User: The target is a Brix domain-containing protein from Nosematidae: MTVLILSSRGSSSQTRYLIKDICKFIKCEEESKYDIKQNIRALVDLVDLHKCESIIYFETTKRNERVWFGLRHGISIKFNVLNLYTMKNLKFAVNCFKDCGHVLMFSGDFDKIDFLVSIKKVFTEVFKSNEIKDRALCFYWLDDKIWIRNYVIDGNDMKEIGPRLVLEVDKILENCFSGSVLYSKKVEDARNKYQESINHKL

The starting binder is a nanobody: EVQLLESGGGEVQPGGSLRLSCAASGFTVSTNLMHWYRQAPGKQREWVSTIYDDGSTNYAESVKGRFTISRDNAKNTLYLQMSSLRAEDTAVYYCARYEMSRKPRAVWGQGTLVTVKP

Predicted starting complex, target first:
Amino acid sequence: MTVLILSSRGSSSQTRYLIKDICKFIKCEEESKYDIKQNIRALVDLVDLHKCESIIYFETTKRNERVWFGLRHGISIKFNVLNLYTMKNLKFAVNCFKDCGHVLMFSGDFDKIDFLVSIKKVFTEVFKSNEIKDRALCFYWLDDKIWIRNYVIDGNDMKEIGPRLVLEVDKILENCFSGSVLYSKKVEDARNKYQESINHKL
Amino acid sequence: EVQLLESGGGEVQPGGSLRLSCAASGFTVSTNLMHWYRQAPGKQREWVSTIYDDGSTNYAESVKGRFTISRDNAKNTLYLQMSSLRAEDTAVYYCARYEMSRKPRAVWGQGTLVTVKP
Repeated sequence: MTVLILSSRGSSSQTRYLIKDICKFIKCEEESKYDIKQNIRALVDLVDLHKCESIIYFETTKRNERVWFGLRHGISIKFNVLNLYTMKNLKFAVNCFKDCGHVLMFSGDFDKIDFLVSIKKVFTEVFKSNEIKDRALCFYWLDDKIWIRNYVIDGNDMKEIGPRLVLEVDKILENCFSGSVLYSKKVEDARNKYQESINHKL
Repeated sequence: EVQLLESGGGEVQPGGSLRLSCAASGFTVSTNLMHWYRQAPGKQREWVSTIYDDGSTNYAESVKGRFTISRDNAKNTLYLQMSSLRAEDTAVYYCARYEMSRKPRAVWGQGTLVTVKP
């Protein structure tokens, strides 16, 4: 299945290199830079124009580096990008992903926490490979962040290759760039602060 | 302790059928991605099929339409139903699970031999 991938105007060279790395291990249609001033819902029209089923959109502003993952007929997720490392940054072996397939692996919390279950479904559709060979794409929930790591399978061992990405969930929308907010980190953080204040009164 | 034990291999004529089983212990099959791989003599191990925790399935192009991956949650067992077998299907078949501890790793069974005689 084909993923539309693009970035906003003003995206960093690191973001552009990461897009190239991602297109090495999933089937992508790359689009020209998007004008951030336009309504983000217009991206759905681009998904339809390119006959894609999902989208990865890197949105860069002065204060924030963000990425959206959306399913054309499903939910969309907004993330803050906390760190990224490209193949160029980490000097991993060249062509690690060319003509290869990968297995998707998720840490156990992706089966236990409701919003992570939803995220796992989106990542599975976006990153699902038609074939699995000697590669693994791994998703960890650690320190309230999603860590994305890539590996070569070598017998029982797995040796890390690039790229790397660290994401913080911002919100989940019911539809592709639209609909009700199904999850919000801002609301969740406010709820956690209240619970902590109650626990300290003991 | 995680363990995988394949069975059901054997000798079969071309066009025949076999059902492979993989009994799992130390984890729950239905909440994990489960895989079948095979390794023909002198070749690298190759992926055959995956069943996802939501029950969806995926297959290597070479086996699509002939092989069916399934599971029995009550028995904690993974299956591979093979039909229309061909000589090129001769291999040791392995079930696999990937672990997501601090360092990811693959867990394999001992394998079960399938021989398709000409």

Where do they meet?

Model: The site spans the target's strand residues Val103 to Phe106, Cys138 to Tyr140, Tyr151 and Met158, helical residues including Lys120 and Thr124, and a loop from Lys128 to Ile132. Numbering is sequential along each chain and follows no antibody scheme. Every structure and outcome here is computed rather than measured.

User: True or false: mutating the binder's alanine 106 to isoleucine strengthens binding.

Model: False; predicted binding gets weaker. Ala106, in CDR3, forms a backbone-to-backbone hydrogen bond with the target's Asn156. A bulky side chain may hinder that close approach, though the variant cannot be placed reliably on the target. The starting design remains the parent, the best design so far.

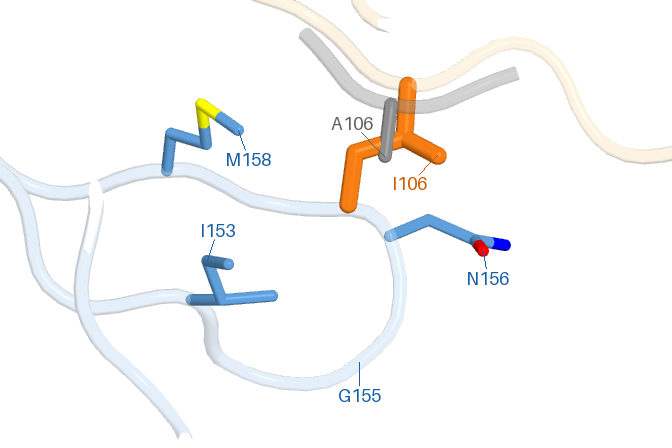
Alanine 106 to isoleucine, with the old side chain gray, the new one orange, and target Ile153, Gly155, Asn156 and Met158 blue. Only one of the repeated predictions is pictured each time, with dashes for its possible hydrogen bonds; the description keeps to bonds found in a majority of the models.

User: Is a variant with methionine 100 to asparagine and alanine 106 to valine worth synthesizing for tighter binding?

Model: No, it is predicted to bind worse. The parent's Met100, in CDR3, lies against target Met105, Phe106, Ser107, Cys138 and Tyr140. Polar asparagine may suit this largely hydrophobic patch poorly, but with both mutations present and no dependable structure, the cause is unclear.

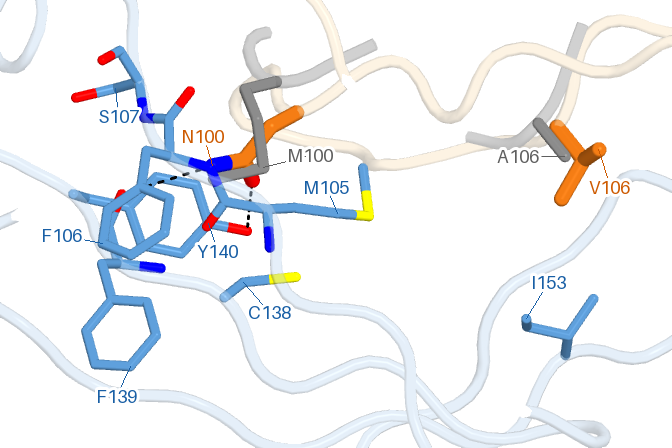
Methionine 100 to asparagine and alanine 106 to valine, with target residues including Met105, Tyr140 and Ile153.

User: How would proline 104 to glycine change the interaction?

Model: It would weaken it, according to the prediction. Pro104, in CDR3, nestles among target Met105, Cys138, Tyr151 and Met158. The variant's placement is uncertain, but glycine presumably gives up both the ring's packing and its restraint on the loop.

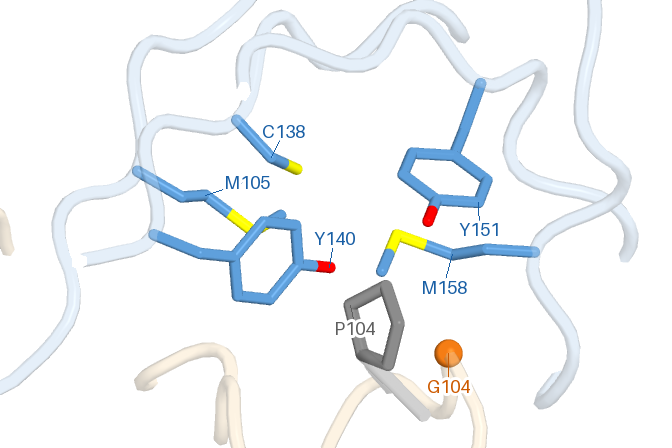
Proline 104 to glycine, beside target Met105, Cys138, Tyr151 and Met158.

User: Can alanine 106 to valine alone be regarded as beneficial?

Model: No, it is modelled as detrimental. As with isoleucine, no trustworthy complex emerges. Both residues branch next to the backbone, which suggests that the hydrogen bond to target Asn156 forms more easily with small alanine.

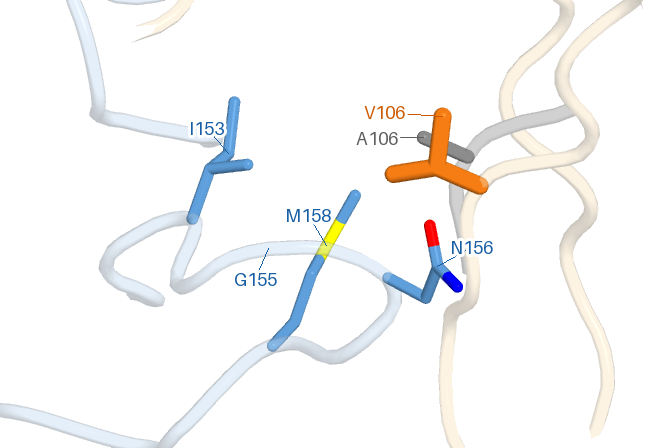
Alanine 106 to valine, near target Ile153, Gly155, Asn156 and Met158.

User: True or false: methionine 100 to threonine strengthens binding.

Model: True, predicted binding improves. Threonine loses contact with target Cys138 but keeps Met105, Phe106, Ser107 and Tyr140, and adds a hydrogen bond to Tyr140, which may explain the gain.

Elsewhere, the backbone of binder Thr31 hydrogen-bonds to target Lys120, and binder Asn58 meets target Asn130. Binder Asp53 no longer sits near the like-charged target Asp111, while binder Tyr98 loses target Ile153. This variant becomes the parent.

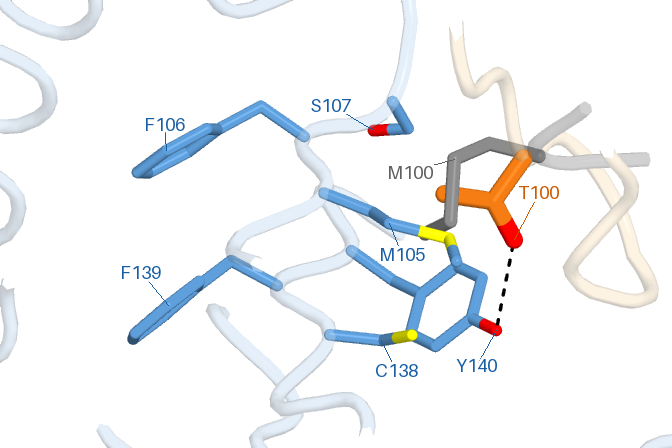
Methionine 100 to threonine, with target Met105, Phe106, Ser107, Cys138 and Tyr140.

User: Is the serine 101 to aspartate variant worth making for tighter binding?

Model: Probably not; computed binding looks unchanged. Either residue at this CDR3 position only grazes target Tyr140, so the added charge seems to have little to act on. Binder Thr100 also loses contact with target Ser107. The parent keeps serine.

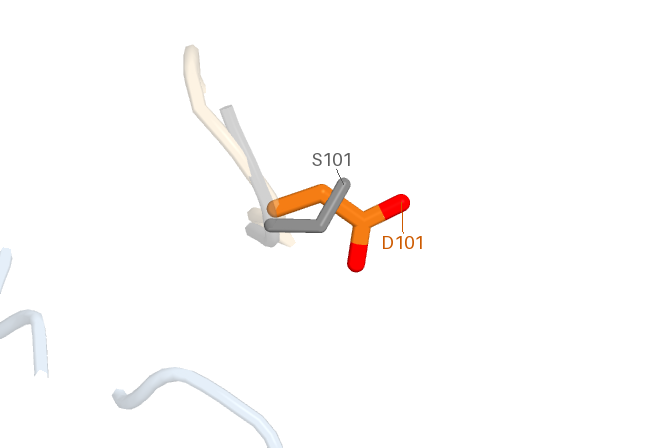
Serine 101 to aspartate, with no target residue near enough to draw.

User: What would tyrosine 52 to tryptophan do to the interaction?

Model: It is predicted to weaken it greatly. Tyr52, in CDR2, rests against target Thr124 and Lys128. The larger indole may not fit between helix and loop, although there is no reliable structure to confirm that.

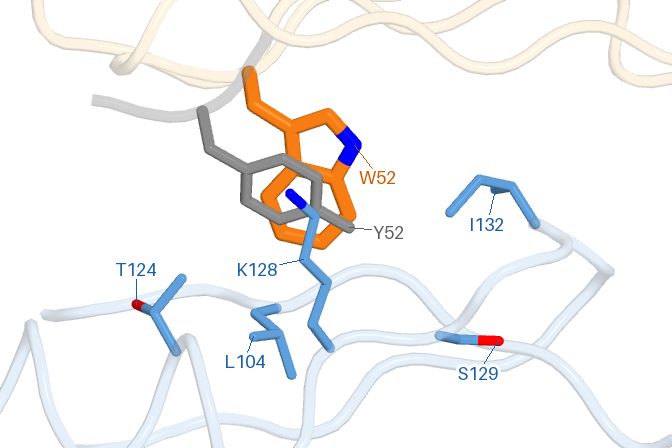
Tyrosine 52 to tryptophan, near target Thr124, Lys128 and Ser129.

User: Can threonine 100 to arginine, with arginine 102 to lysine, be considered beneficial?

Model: No, the pair is computed to be highly detrimental, and how the variant would sit is unresolved. In the parent's CDR3, Arg102 only brushes target Tyr140, whereas Thr100 fits against the strands and hydrogen-bonds to that tyrosine. A long, charged residue at 100 is the likelier problem, but neither mutation is tested alone.

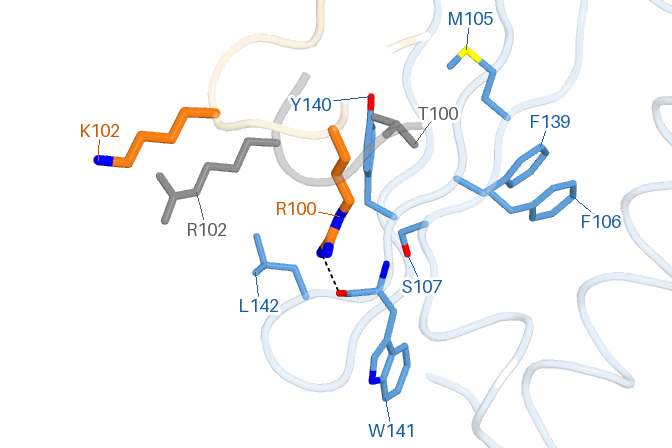
Threonine 100 to arginine and arginine 102 to lysine, with target residues including Met105, Phe106 and Tyr140.

User: True or false: asparagine 58 to leucine plus threonine 100 to asparagine strengthens binding.

Model: False; modelled binding gets much weaker. Asn58, in CDR2, hydrogen-bonds to the backbone of target Ser129 and touches Asn130. Leucine's side chain cannot make that bond, and asparagine at 100 may pack less well than threonine. Without a credible complex, either or both could be responsible.

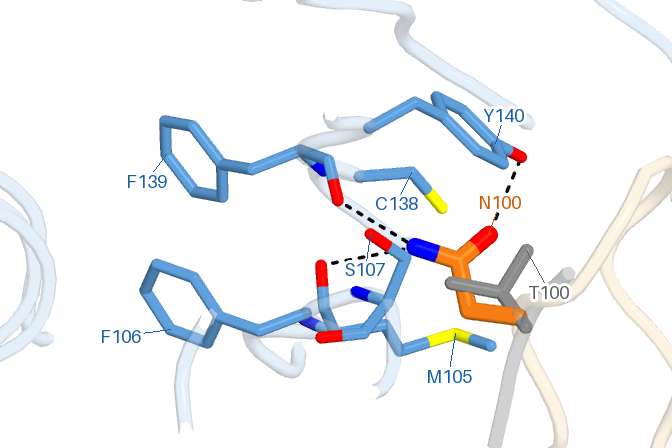
Threonine 100 to asparagine, facing target Met105, Phe106 and Tyr140.

User: Is aspartate 54 to arginine with proline 104 to isoleucine worth synthesizing?

Model: No, it is expected to bind far worse. Asp54, in CDR2, lies near target Glu125, so reversing its charge could relieve repulsion, but the target's positive Lys128 is also in this region. Isoleucine meanwhile replaces the compact ring lying against the target's strands. The variant's position is undetermined, and the effects cannot be separated.

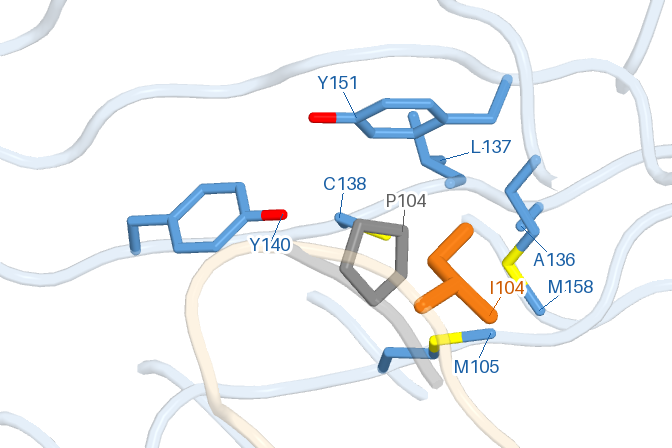
Proline 104 to isoleucine, laid onto the parent's pose, with target Met105, Cys138, Tyr151 and Met158.

User: How would proline 104 to valine alone change the interaction?

Model: It would sharply weaken predicted binding. Valine is hydrophobic and close to proline in size, yet yields no convincing fit against target Met105, Cys138, Tyr151 and Met158. That suggests proline's ring shape or backbone constraint matters beyond hydrophobicity.

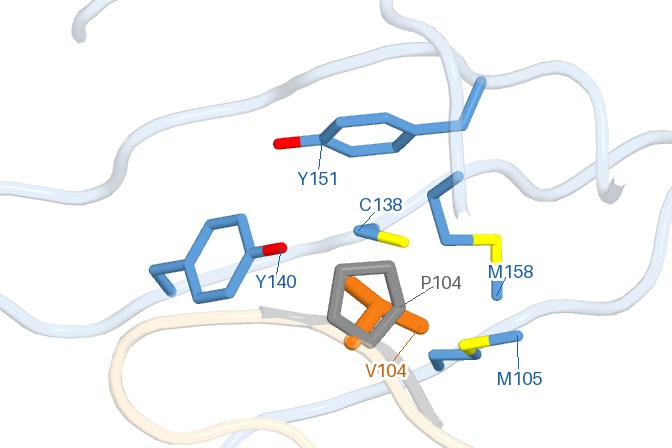
Proline 104 to valine, beside target Met105, Cys138, Tyr151 and Met158.

User: Can asparagine 58 to tyrosine, with threonine 100 to isoleucine, be regarded as beneficial?

Model: Yes, the pair is predicted to be beneficial. Tyr58 gives up the hydrogen bond to target Ser129 but lies against Lys128 as well as Asn130. Ile100 loses the hydrogen bond to target Tyr140, keeps threonine's packing partners and regains Cys138. The bond from binder Thr31 to target Lys120 also goes.

Broader packing appears to outweigh the lost hydrogen bonds, though neither mutation can be credited individually. Both carry forward in the new parent.

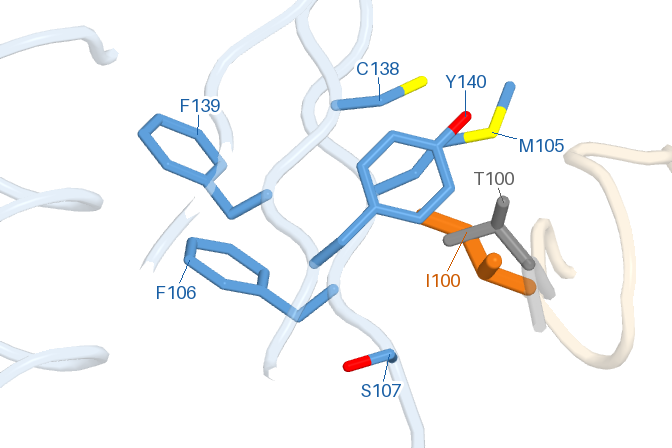
Threonine 100 to isoleucine, with target Met105, Phe106, Ser107, Cys138 and Tyr140.

User: True or false: tyrosine 98 to isoleucine strengthens binding.

Model: False; computed binding gets far weaker. Tyr98, in CDR3, covers target Val103 and Met105. Shorter, branched isoleucine may fail to reproduce that fit, but the variant's own contacts cannot be established.

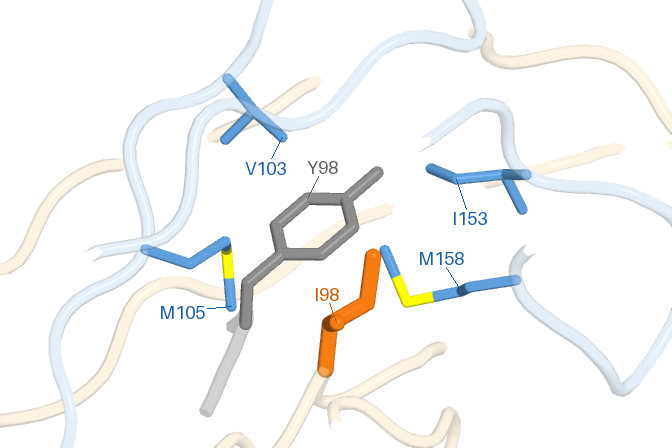
Tyrosine 98 to isoleucine, near target Val103, Met105, Ile153 and Met158.

User: Is tyrosine 98 to phenylalanine with arginine 105 to lysine worth making?

Model: No, it is predicted to bind much worse. Phe98 still meets target Val103 and Met105, and binder residue 105, in CDR3, only skims target Met105 and Met158 either way. Binder His35 and Tyr52 gain contacts with target Val103 and Leu104 respectively, while binder Glu61 approaches the like-charged target Glu131. That repulsion or the missing hydroxyl might contribute, but the contacts do not explain so large a drop.

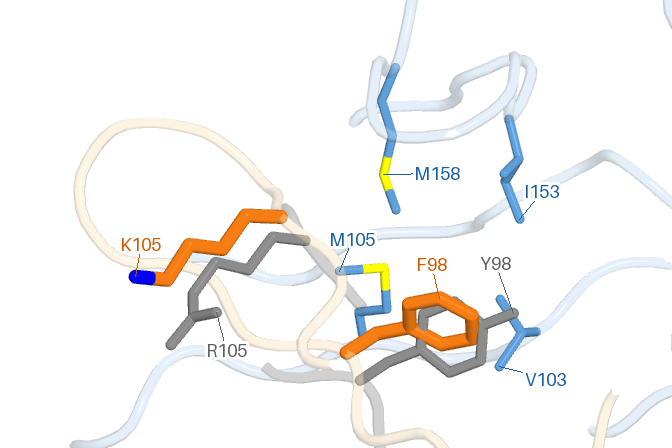
Tyrosine 98 to phenylalanine and arginine 105 to lysine, with target Val103, Met105, Ile153 and Met158.

User: How would leucine 33 to phenylalanine change the interaction?

Model: It would greatly strengthen predicted binding. Leu33, in CDR1, reaches only target Leu104. Phenylalanine keeps that contact and extends to target Phe106, Lys120 and Thr124, so its broad ring probably fills space between strand and helix. Binder Thr50 loses contact with target Ile132, apparently at little cost. This variant becomes the parent.

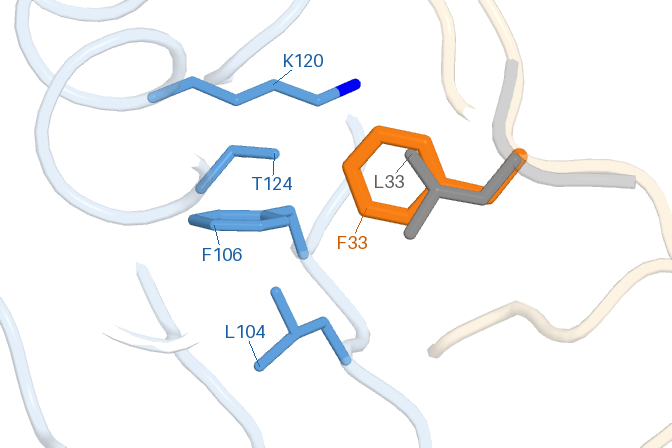
Leucine 33 to phenylalanine, among target Leu104, Phe106, Lys120 and Thr124.

User: Can phenylalanine 33 to arginine be counted as beneficial?

Model: No, it is modelled as strongly detrimental. Arginine hydrogen-bonds to the backbone of target Leu104 and still touches Phe106, but loses the ring's other packing and brings positive charge close to target Lys120, both plausible causes.

Binder Asp53 gains a salt bridge to target Lys120 while nearing the like-charged Asp111, and binder Tyr98 regains target Ile153. Binder Asp54 is no longer near target Glu125, but target Lys128 loses both its salt bridge to Asp54 and its contact with binder Tyr52. The parent keeps phenylalanine.

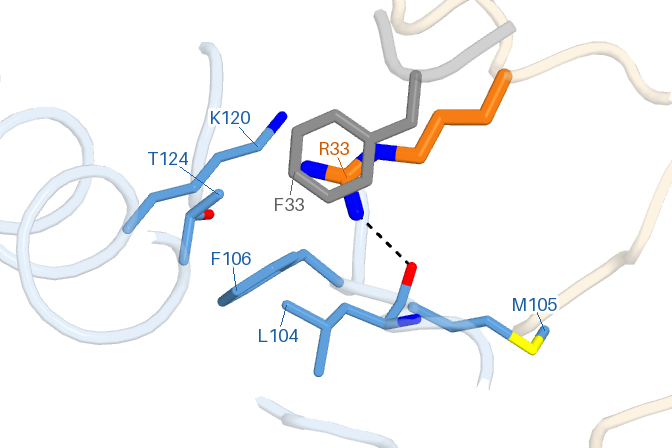
Phenylalanine 33 to arginine, among target Leu104, Phe106, Lys120 and Thr124.

User: Which design is best overall?

Model: The one combining leucine 33 to phenylalanine, asparagine 58 to tyrosine and methionine 100 to isoleucine. It is predicted to bind far better than the start, with a confidently modelled interface.

Its sequence is: EVQLLESGGGEVQPGGSLRLSCAASGFTVSTNFMHWYRQAPGKQREWVSTIYDDGSTYYAESVKGRFTISRDNAKNTLYLQMSSLRAEDTAVYYCARYEISRKPRAVWGQGTLVTVKP

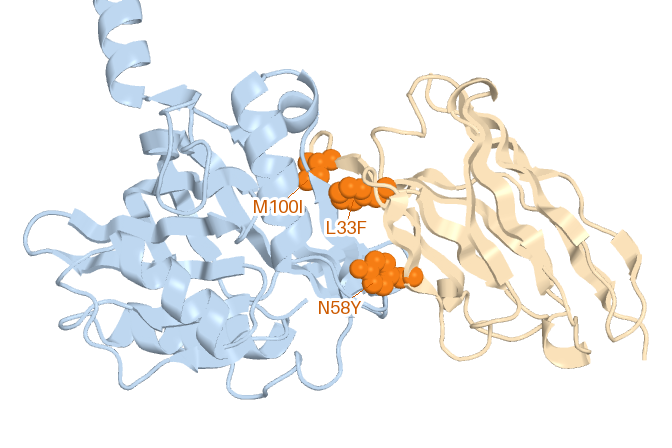
The whole final complex, with the target pale blue, the binder pale orange, and the changed side chains Phe33, Tyr58 and Ile100 as orange spheres.

User: What does this target want from a binder?

Model: The predictions favor closely fitted hydrophobic packing across its strands. On the binder, that means phenylalanine at 33 bridging to the helix, tyrosine at 98, proline at 104 and a compact, branched residue at 100, either threonine or, alongside Tyr58, isoleucine.

Along the target's loop, they favor binder tyrosines at 52 and 58 against target Lys128, which also takes a salt bridge from binder Asp54 and a hydrogen bond from Ser56. The binder's framework Trp47 covers target Glu131 and Ile132.

They disfavor arginine at binder position 33, tryptophan at 52, isoleucine at 98, replacing Pro104, and branched residues in place of Ala106. Asparagine or arginine at 100 and phenylalanine at 98 also look risky, though they appear only alongside other mutations.